Mutating a minibinder against tetracycline repressor protein class H

The target is tetracycline repressor protein class H from Actinomycetaceae.

Target sequence: MNTVLTGRRAGLSRELIVKQAVQLSAISGVEGWSVRDIARELGVVPSVIYHYFPNKEAICDAVVDRVCVGIEVPDPDLEWKAWFRAMAHNLRPALLAYPGITDRFARGKFNEQFLPMIDGAWVKLQELSLHYPERFETN

Starting binder: MRFSSRKLLRLAEVLEDAFRDDGVDFSRVERKFRRASSSGDGSREAVVSFIIDIFIAIAPQER

Predicted starting complex, target first:
């Protein structure tokens, strides 16, 4: 071990790998890079990355978790329409900055971090499904 | 966490009506869940996908 790690930061870490993957994701989308691309940007060989993550899929999960940190779920007492607007608004910065998050969610790739959001939305949908509100405001 | 595909479609129609004046278009969500494969029963994955599609439709991804 002498050429690729020497002259770099002291020690590689899961956090550093994820940070680099986040940067690549902003350019090419969450799934638009390779483990080799991350290794190249960090000045290491790909096998070093695999000591920290078993595969690309695990890194993609970590990227989504990282870029969605601190996204708040709205007050559950909000009226359902206001609730969905607020939740979508809170998600918007991450969805715009990191292409591919939506495709991963659509394929069922969600982590425990998102359970409060999913549960909140589920509650609102159950309320609607029981009452089929005729809320219509065309004018 | 389970809705039938038929219930998901009806929910999409309610959402479209409620958000019409906001300029949100849920027709893509409706077409997606109308075209769902013969596994038309609402699995957890289908409900999660529906929820995410709601957020995408409301977030400013429209042109």

Every structure and effect on binding described here is a computer prediction, not a measurement.

1. Q: Binder Val14 touches target Leu128, Ile51 touches target Ile118, Ala121 and Leu125, and Pro60 touches target Arg92. What happens with Val14Tyr, Ile51Tyr and Pro60Tyr? A: The modelled interface deteriorates sharply from the parent sequence, the best design so far. Tyr14 adds target Trp80 and Phe136, Tyr51 keeps its partners, and Tyr60 moves to target Leu96 and Thr102. The rings may be too bulky, though the contacts single out no culprit.

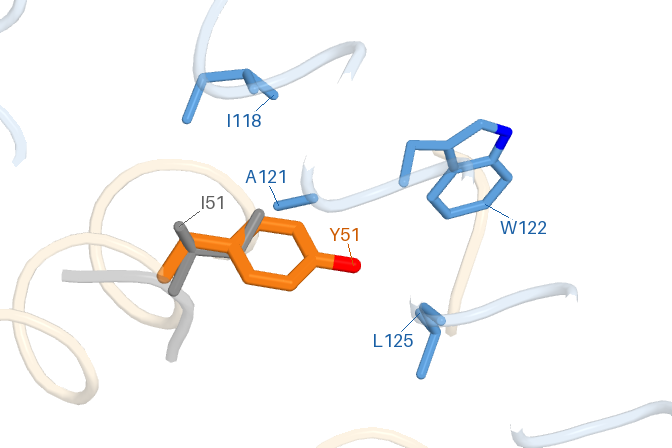
Ile51Tyr beside target Ile118, Ala121, Trp122 and Leu125, with the old side chain gray, the new one orange and target residues blue. The close-ups each come from a single predicted structure, whose polar contacts are dashed; a bond that most other predictions lack is treated as absent in the text.

2. Q: Binder Arg2 grazes target Trp122, while Phe3 and Leu11 share target Leu125 and Ser129. What do Arg2Lys, Phe3Ile and Leu11Glu do? A: The modelled interaction gets weaker. Lys2 changes little, Ile3 holds only target Trp122, and Glu11 lies against target Leu125, Leu128 and Phe136. Those greasy neighbours probably compensate poorly for stripping water from a charge.

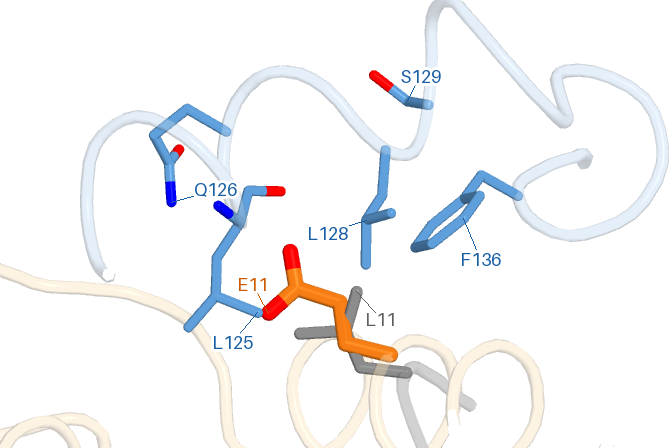
Leu11Glu near target Leu125, Leu128, Ser129 and Phe136.

3. Q: Binder Val48 rests on target Phe110 and Ile118, and Phe50 on target Leu125. How does the Val48Met, Phe50Arg mutant fare? A: Its modelled interface deteriorates. The binder shifts, Met48 meets target Ala106 instead, and Arg50 finds no lasting partner. Lost hydrophobic packing is the likely cost.

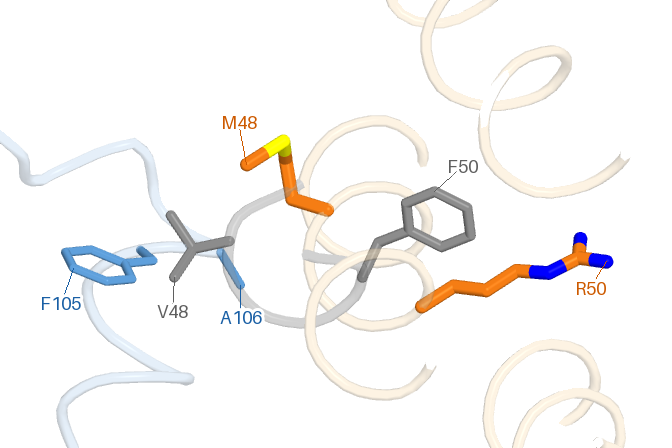
Val48Met and Phe50Arg with target Phe105 and Ala106, the parent overlaid on the new pose.

4. Q: In binder helix 3, Phe50 and Ile54 contact target Leu125, and Ile54 and Ile58 contact target Phe84. What follows from Phe50Ile, Ile54Phe and Ile58Glu? A: The modelled interaction gets much weaker. None of the new residues keeps steady contact with the target. A larger ring and an acid may together unseat this face of the helix.

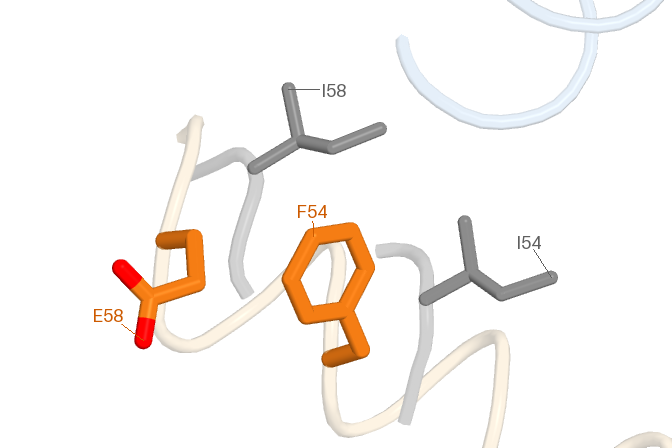
Ile58Glu and Ile54Phe, with the parent overlaid on the new pose.

5. Q: Binder Leu11 lies on target Leu125, Leu128 and Ser129, Ile58 lies on target Phe84, Arg85 and Ala88, and Gln61 has no steady partner. What about Leu11Gln, Ile58Val and Gln61Tyr? A: The modelled interface deteriorates greatly. Gln11 hydrogen-bonds to the backbone of target Leu125, Val58 retains only target Ala88, and Tyr61 stays unengaged. The new bond apparently cannot offset reduced nonpolar packing.

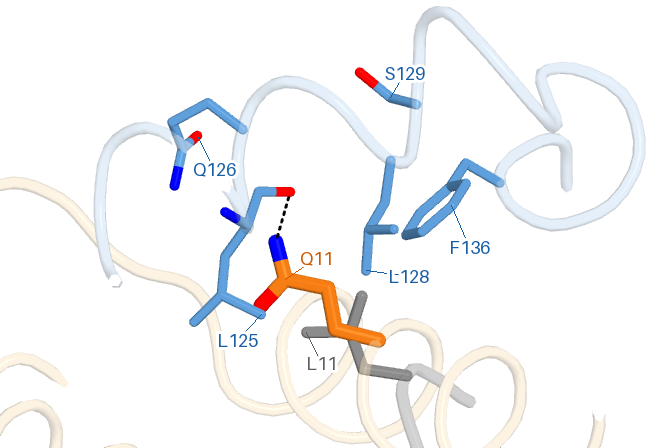
Leu11Gln near target Leu125, Leu128, Ser129 and Phe136.

6. Q: Binder Phe55 nestles among target Trp83, Phe84, Met87, Leu91 and Met117. What if Phe55Glu joins Leu11Ile and Ile58Asp, at the sites just described? A: A much weaker modelled interaction results. The binder moves, with Glu55 forming a salt bridge to target Arg92 and Asp58 to target Arg85, while Ile11 stays on target Leu125 and Leu128. Salt bridges seem a poor trade for filling the hydrophobic pocket.

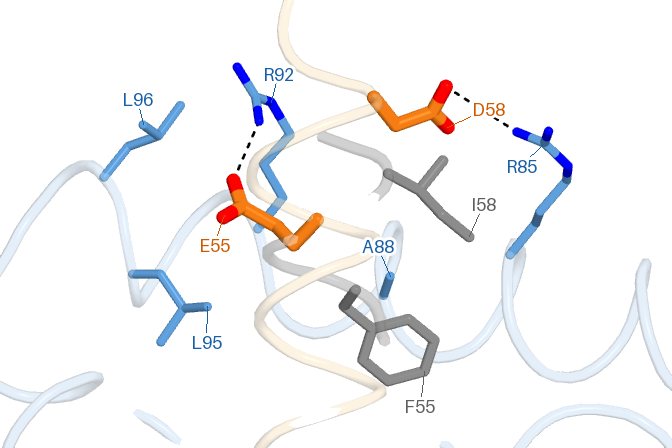
Phe55Glu and Ile58Asp near target Arg85, Ala88 and Arg92, the parent overlaid on the new pose.

7. Q: Binder Arg2 skims target Trp122, Ile54 contacts target Phe84 and Leu125, and Gln61 is unengaged. Where do Arg2Trp, Ile54Trp and Gln61Phe lead? A: The modelled interface deteriorates severely. The binder cannot be placed reliably, so its contacts are unknown. Crowding at 54 is plausible, given the phenylalanine mutant.

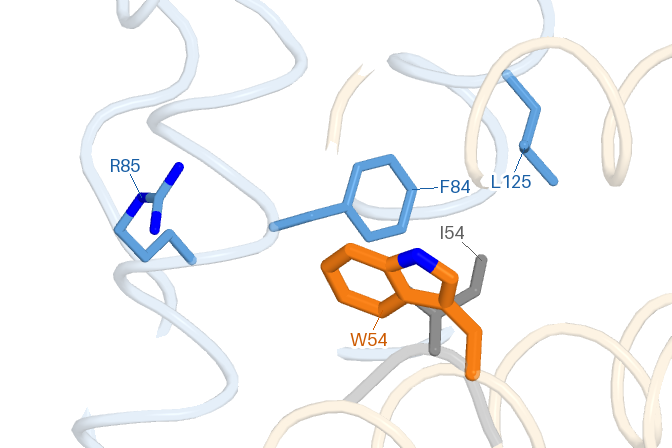
Ile54Trp with target Phe84, Arg85 and Leu125.

8. Q: Binder Met1 and Phe3 share target Trp122, and Phe55 occupies the pocket by target Met87. What comes of Met1Leu, Phe3Tyr and Phe55Tyr? A: The modelled interaction gets far weaker. Leu1 and Tyr3 touch only target Trp122, and Tyr55 only target Ala88. The pocket may have no room or partner for a hydroxyl.

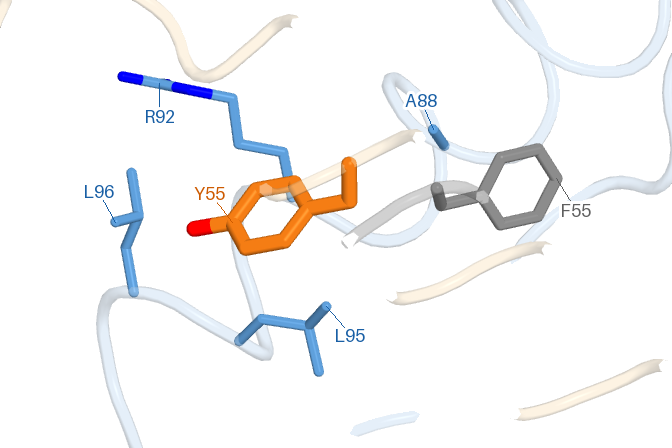
Phe55Tyr near target Ala88, Arg92 and Leu95, the parent overlaid on the new pose.

9. Q: Binder Leu15 touches target Trp80, Val48 touches target Phe110 and Ile118, and Phe55 sits in its pocket. What do Leu15Met, Val48Ile and Phe55Leu bring? A: The modelled interface improves, and this mutant becomes the parent sequence. Met15 adds target Phe84 and Leu128, Ile48 keeps its partners, and Leu55 stays in the pocket, exchanging target Trp83 for Ala88. Together they probably fit better while staying hydrophobic.

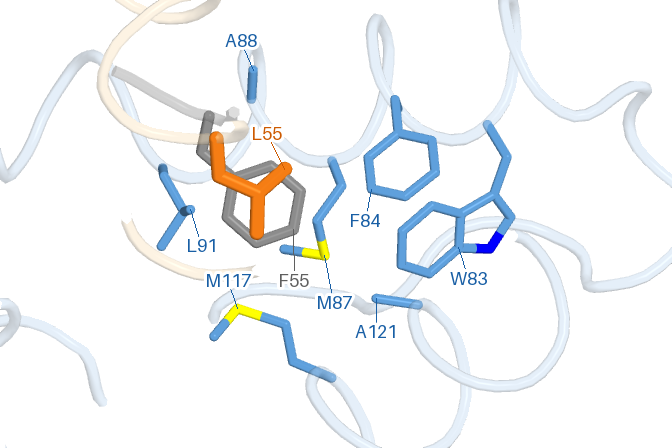
Phe55Leu among target Phe84, Met87, Ala88, Leu91 and Met117.

10. Q: Binder Met15 and Ile58 share target Phe84, and Ile52 touches target Phe105 and Ile118. How do Met15Arg, Ile52Leu and Ile58Thr perform? A: The modelled interaction gets much weaker. No trustworthy arrangement emerges to explain it, although a charge and a hydroxyl would be expected to suit the Phe84 surface poorly.

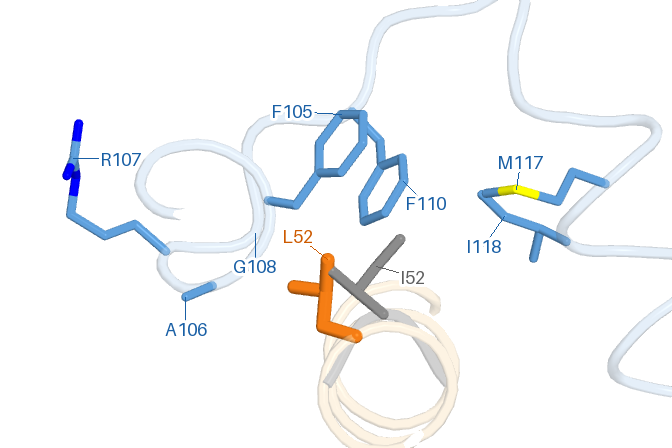
Ile52Leu near target Phe105, Phe110 and Ile118.

11. Q: In the binder's loops, Phe26 has no steady target partner and Glu62 brushes target Arg92. What happens with Phe26Leu and Glu62Leu? A: The modelled interaction gets stronger, and both mutations enter the parent sequence. Leu62 settles against target Arg85, Ala88 and His89, plausibly extending the packed surface. Leu26 remains off the interface, though it could contribute indirectly.

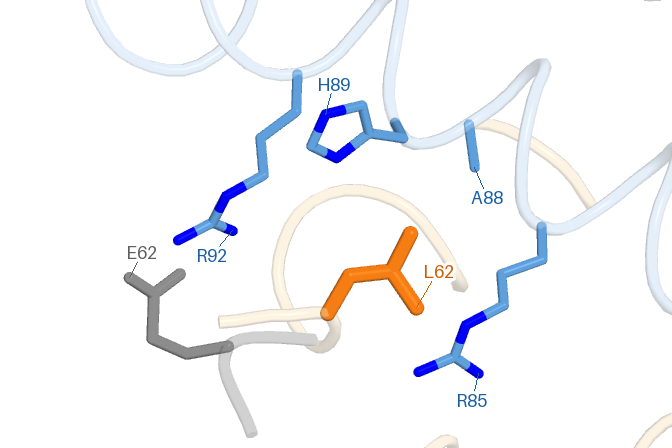
Glu62Leu beside target Arg85, Ala88, His89 and Arg92.

12. Q: Binder Phe3 now touches target Trp122, Leu125 and Gln126, Ile54 touches target Phe84, and Arg63 is unengaged. What about Phe3Met, Ile54Thr and Arg63Gln? A: The modelled interface improves, making this the parent sequence. Met3 keeps target Trp122 and Leu125, Thr54 keeps target Phe84, and Gln63 stays free. Binder Asp22 regains a salt bridge to target Lys81, lost in mutant 11. A smaller residue at 54 may ease the fit, but its effect is not isolated.

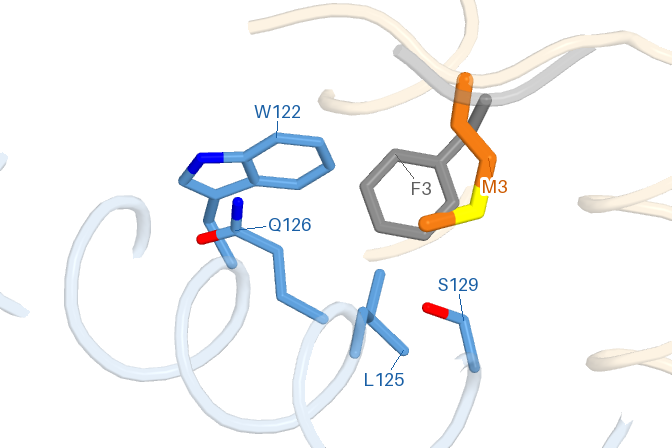
Phe3Met near target Trp122, Leu125, Gln126 and Ser129.

13. Q: Binder Ala59 meets target Ala88 and Arg92, and Leu62 meets target Arg85, Ala88 and His89. What do Ala59Ser and Leu62Phe do? A: The modelled interface deteriorates steeply. Ser59 hydrogen-bonds to the backbone of target Ala88, replacing a backbone bond to target Arg92, and Phe62 relocates to target Leu95 and Leu96. The binder's tail seems to lose its seat.

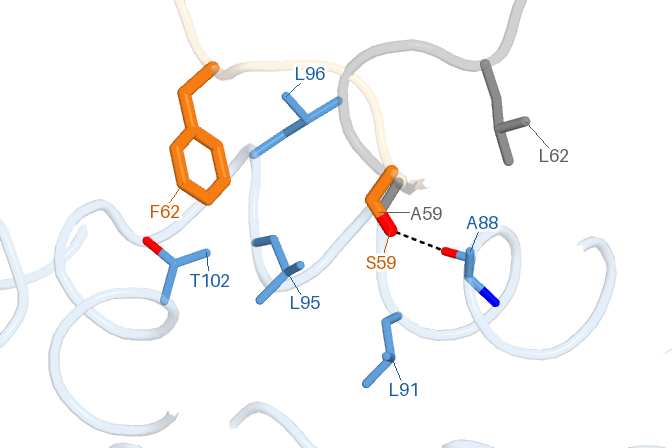
Leu62Phe and Ala59Ser near target Ala88, Leu95 and Leu96, the parent overlaid on the new pose.

14. Q: Binder Phe19 rests on target Trp80, Lys81 and Phe84, and Ile56 on target Thr102, Phe105 and Ala106. What follows from Phe19Glu and Ile56Thr? A: The modelled interaction gets far weaker. Glu19 merely grazes target Lys81, and Thr56 touches target Leu95 and Thr102. Both lose aromatic partners, probably the main cost.

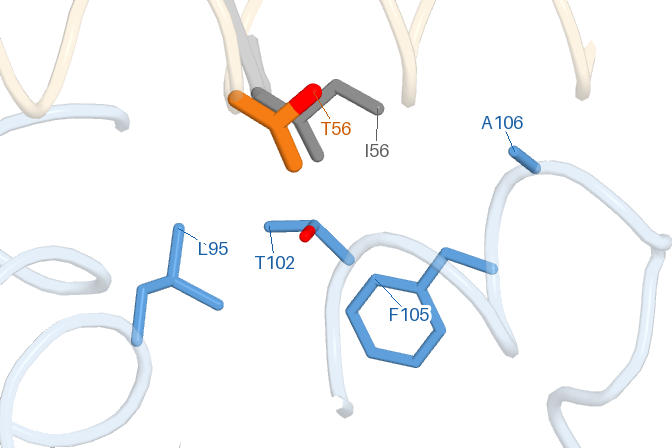
Ile56Thr near target Leu95, Thr102, Phe105 and Ala106.

15. Q: In binder helix 1, Arg6 skims target Glu134, Leu11 covers target Leu125 and Leu128, and Asp22 pairs with target Lys81 and Arg85. How do Arg6Ala, Leu11Gly and Asp22Arg fare? A: The modelled interface deteriorates heavily. Ala6 loses contact, Gly11 scarcely reaches the leucines, and Arg22 faces positive charges. Repulsion and lost packing probably combine, and glycine may also loosen the helix.

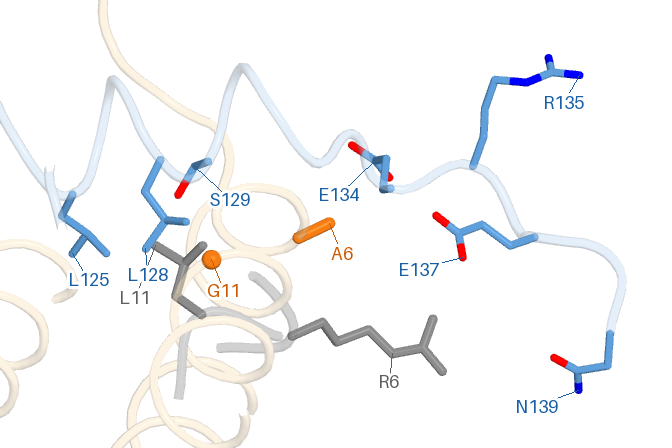
Leu11Gly and Arg6Ala near target Leu125, Leu128, Ser129 and Glu134.

16. Q: Binder Ile51 contacts target Ile118, Ala121, Trp122 and Leu125, Ile56 lies by target Phe105, and Ala59 by target Ala88. What comes of Ile51Trp, Ile56Leu and Ala59Arg? A: The modelled interaction gets much weaker. With no dependable placement of the binder, overcrowding at 51 and 59 is only a guess.

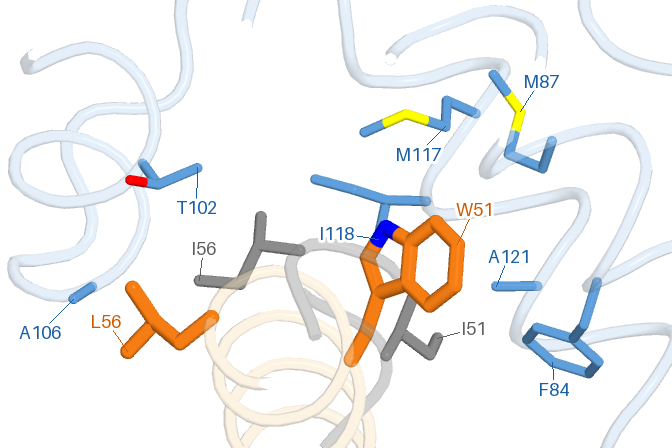
Ile51Trp and Ile56Leu near target Thr102, Ala106, Ile118 and Ala121.

17. Q: Binder Ile48 touches target Phe110 and Ile118, Leu55 fills the pocket, and Ala59 touches target Ala88 and Arg92. What about Ile48Tyr, Leu55Pro and Ala59Met? A: The modelled interface deteriorates markedly. Tyr48 keeps its partners, Pro55 loses target Met117, and Met59 leaves target Ala88 for Leu95 and Leu96. Proline, lacking a backbone NH, probably strains helix 3.

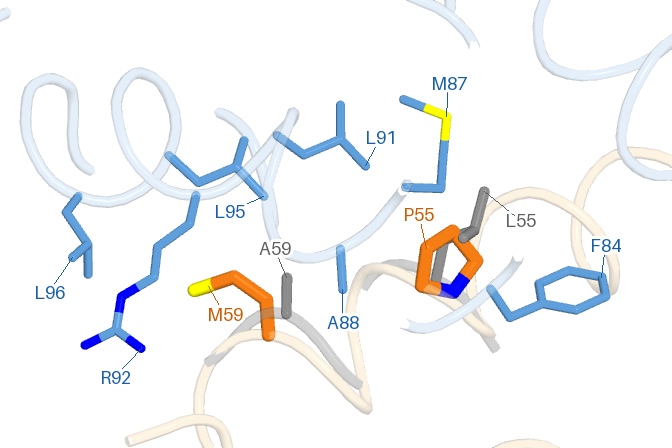
Leu55Pro and Ala59Met near target Phe84, Met87, Leu91 and Arg92.

The best design is mutant 12, whose modelled interaction is much stronger than the starting binder's. It carries Phe3Met, Leu15Met, Phe26Leu, Val48Ile, Ile54Thr, Phe55Leu, Glu62Leu and Arg63Gln.

Final binder: MRMSSRKLLRLAEVMEDAFRDDGVDLSRVERKFRRASSSGDGSREAVISFIIDTLIAIAPQLQ

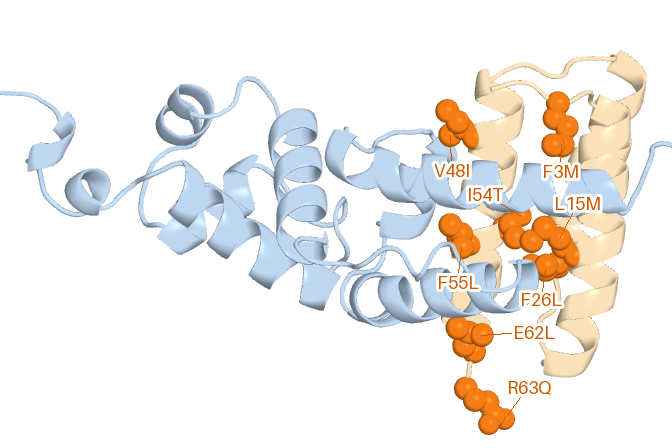
The final complex, with the target pale blue, the binder pale orange and side chains that differ from the start as orange spheres.

Because mutations came in groups, each preference below is an inference. The predictions favor a largely aliphatic binder helix 3: leucine at 55 in the pocket of target Phe84, Met87, Leu91 and Met117, isoleucines at 48, 51, 52 and 56 across target Phe105, Phe110 and Ile118, and isoleucine at 58 against target Ala88. Compact residues suit 54 and 59, and Leu62 extends the contact to target His89. Elsewhere on the binder, they favor hydrophobic Met3, Leu11 and Phe50 on target Leu125, Met15 and Phe19 on target Trp80 and Phe84, and acidic Asp22 opposite target Lys81 and Arg85. They disfavor charges on the hydrophobic patches, aromatic rings at 51 and 54, a positive charge at 22, and glycine or proline in the middle of the contacting helices.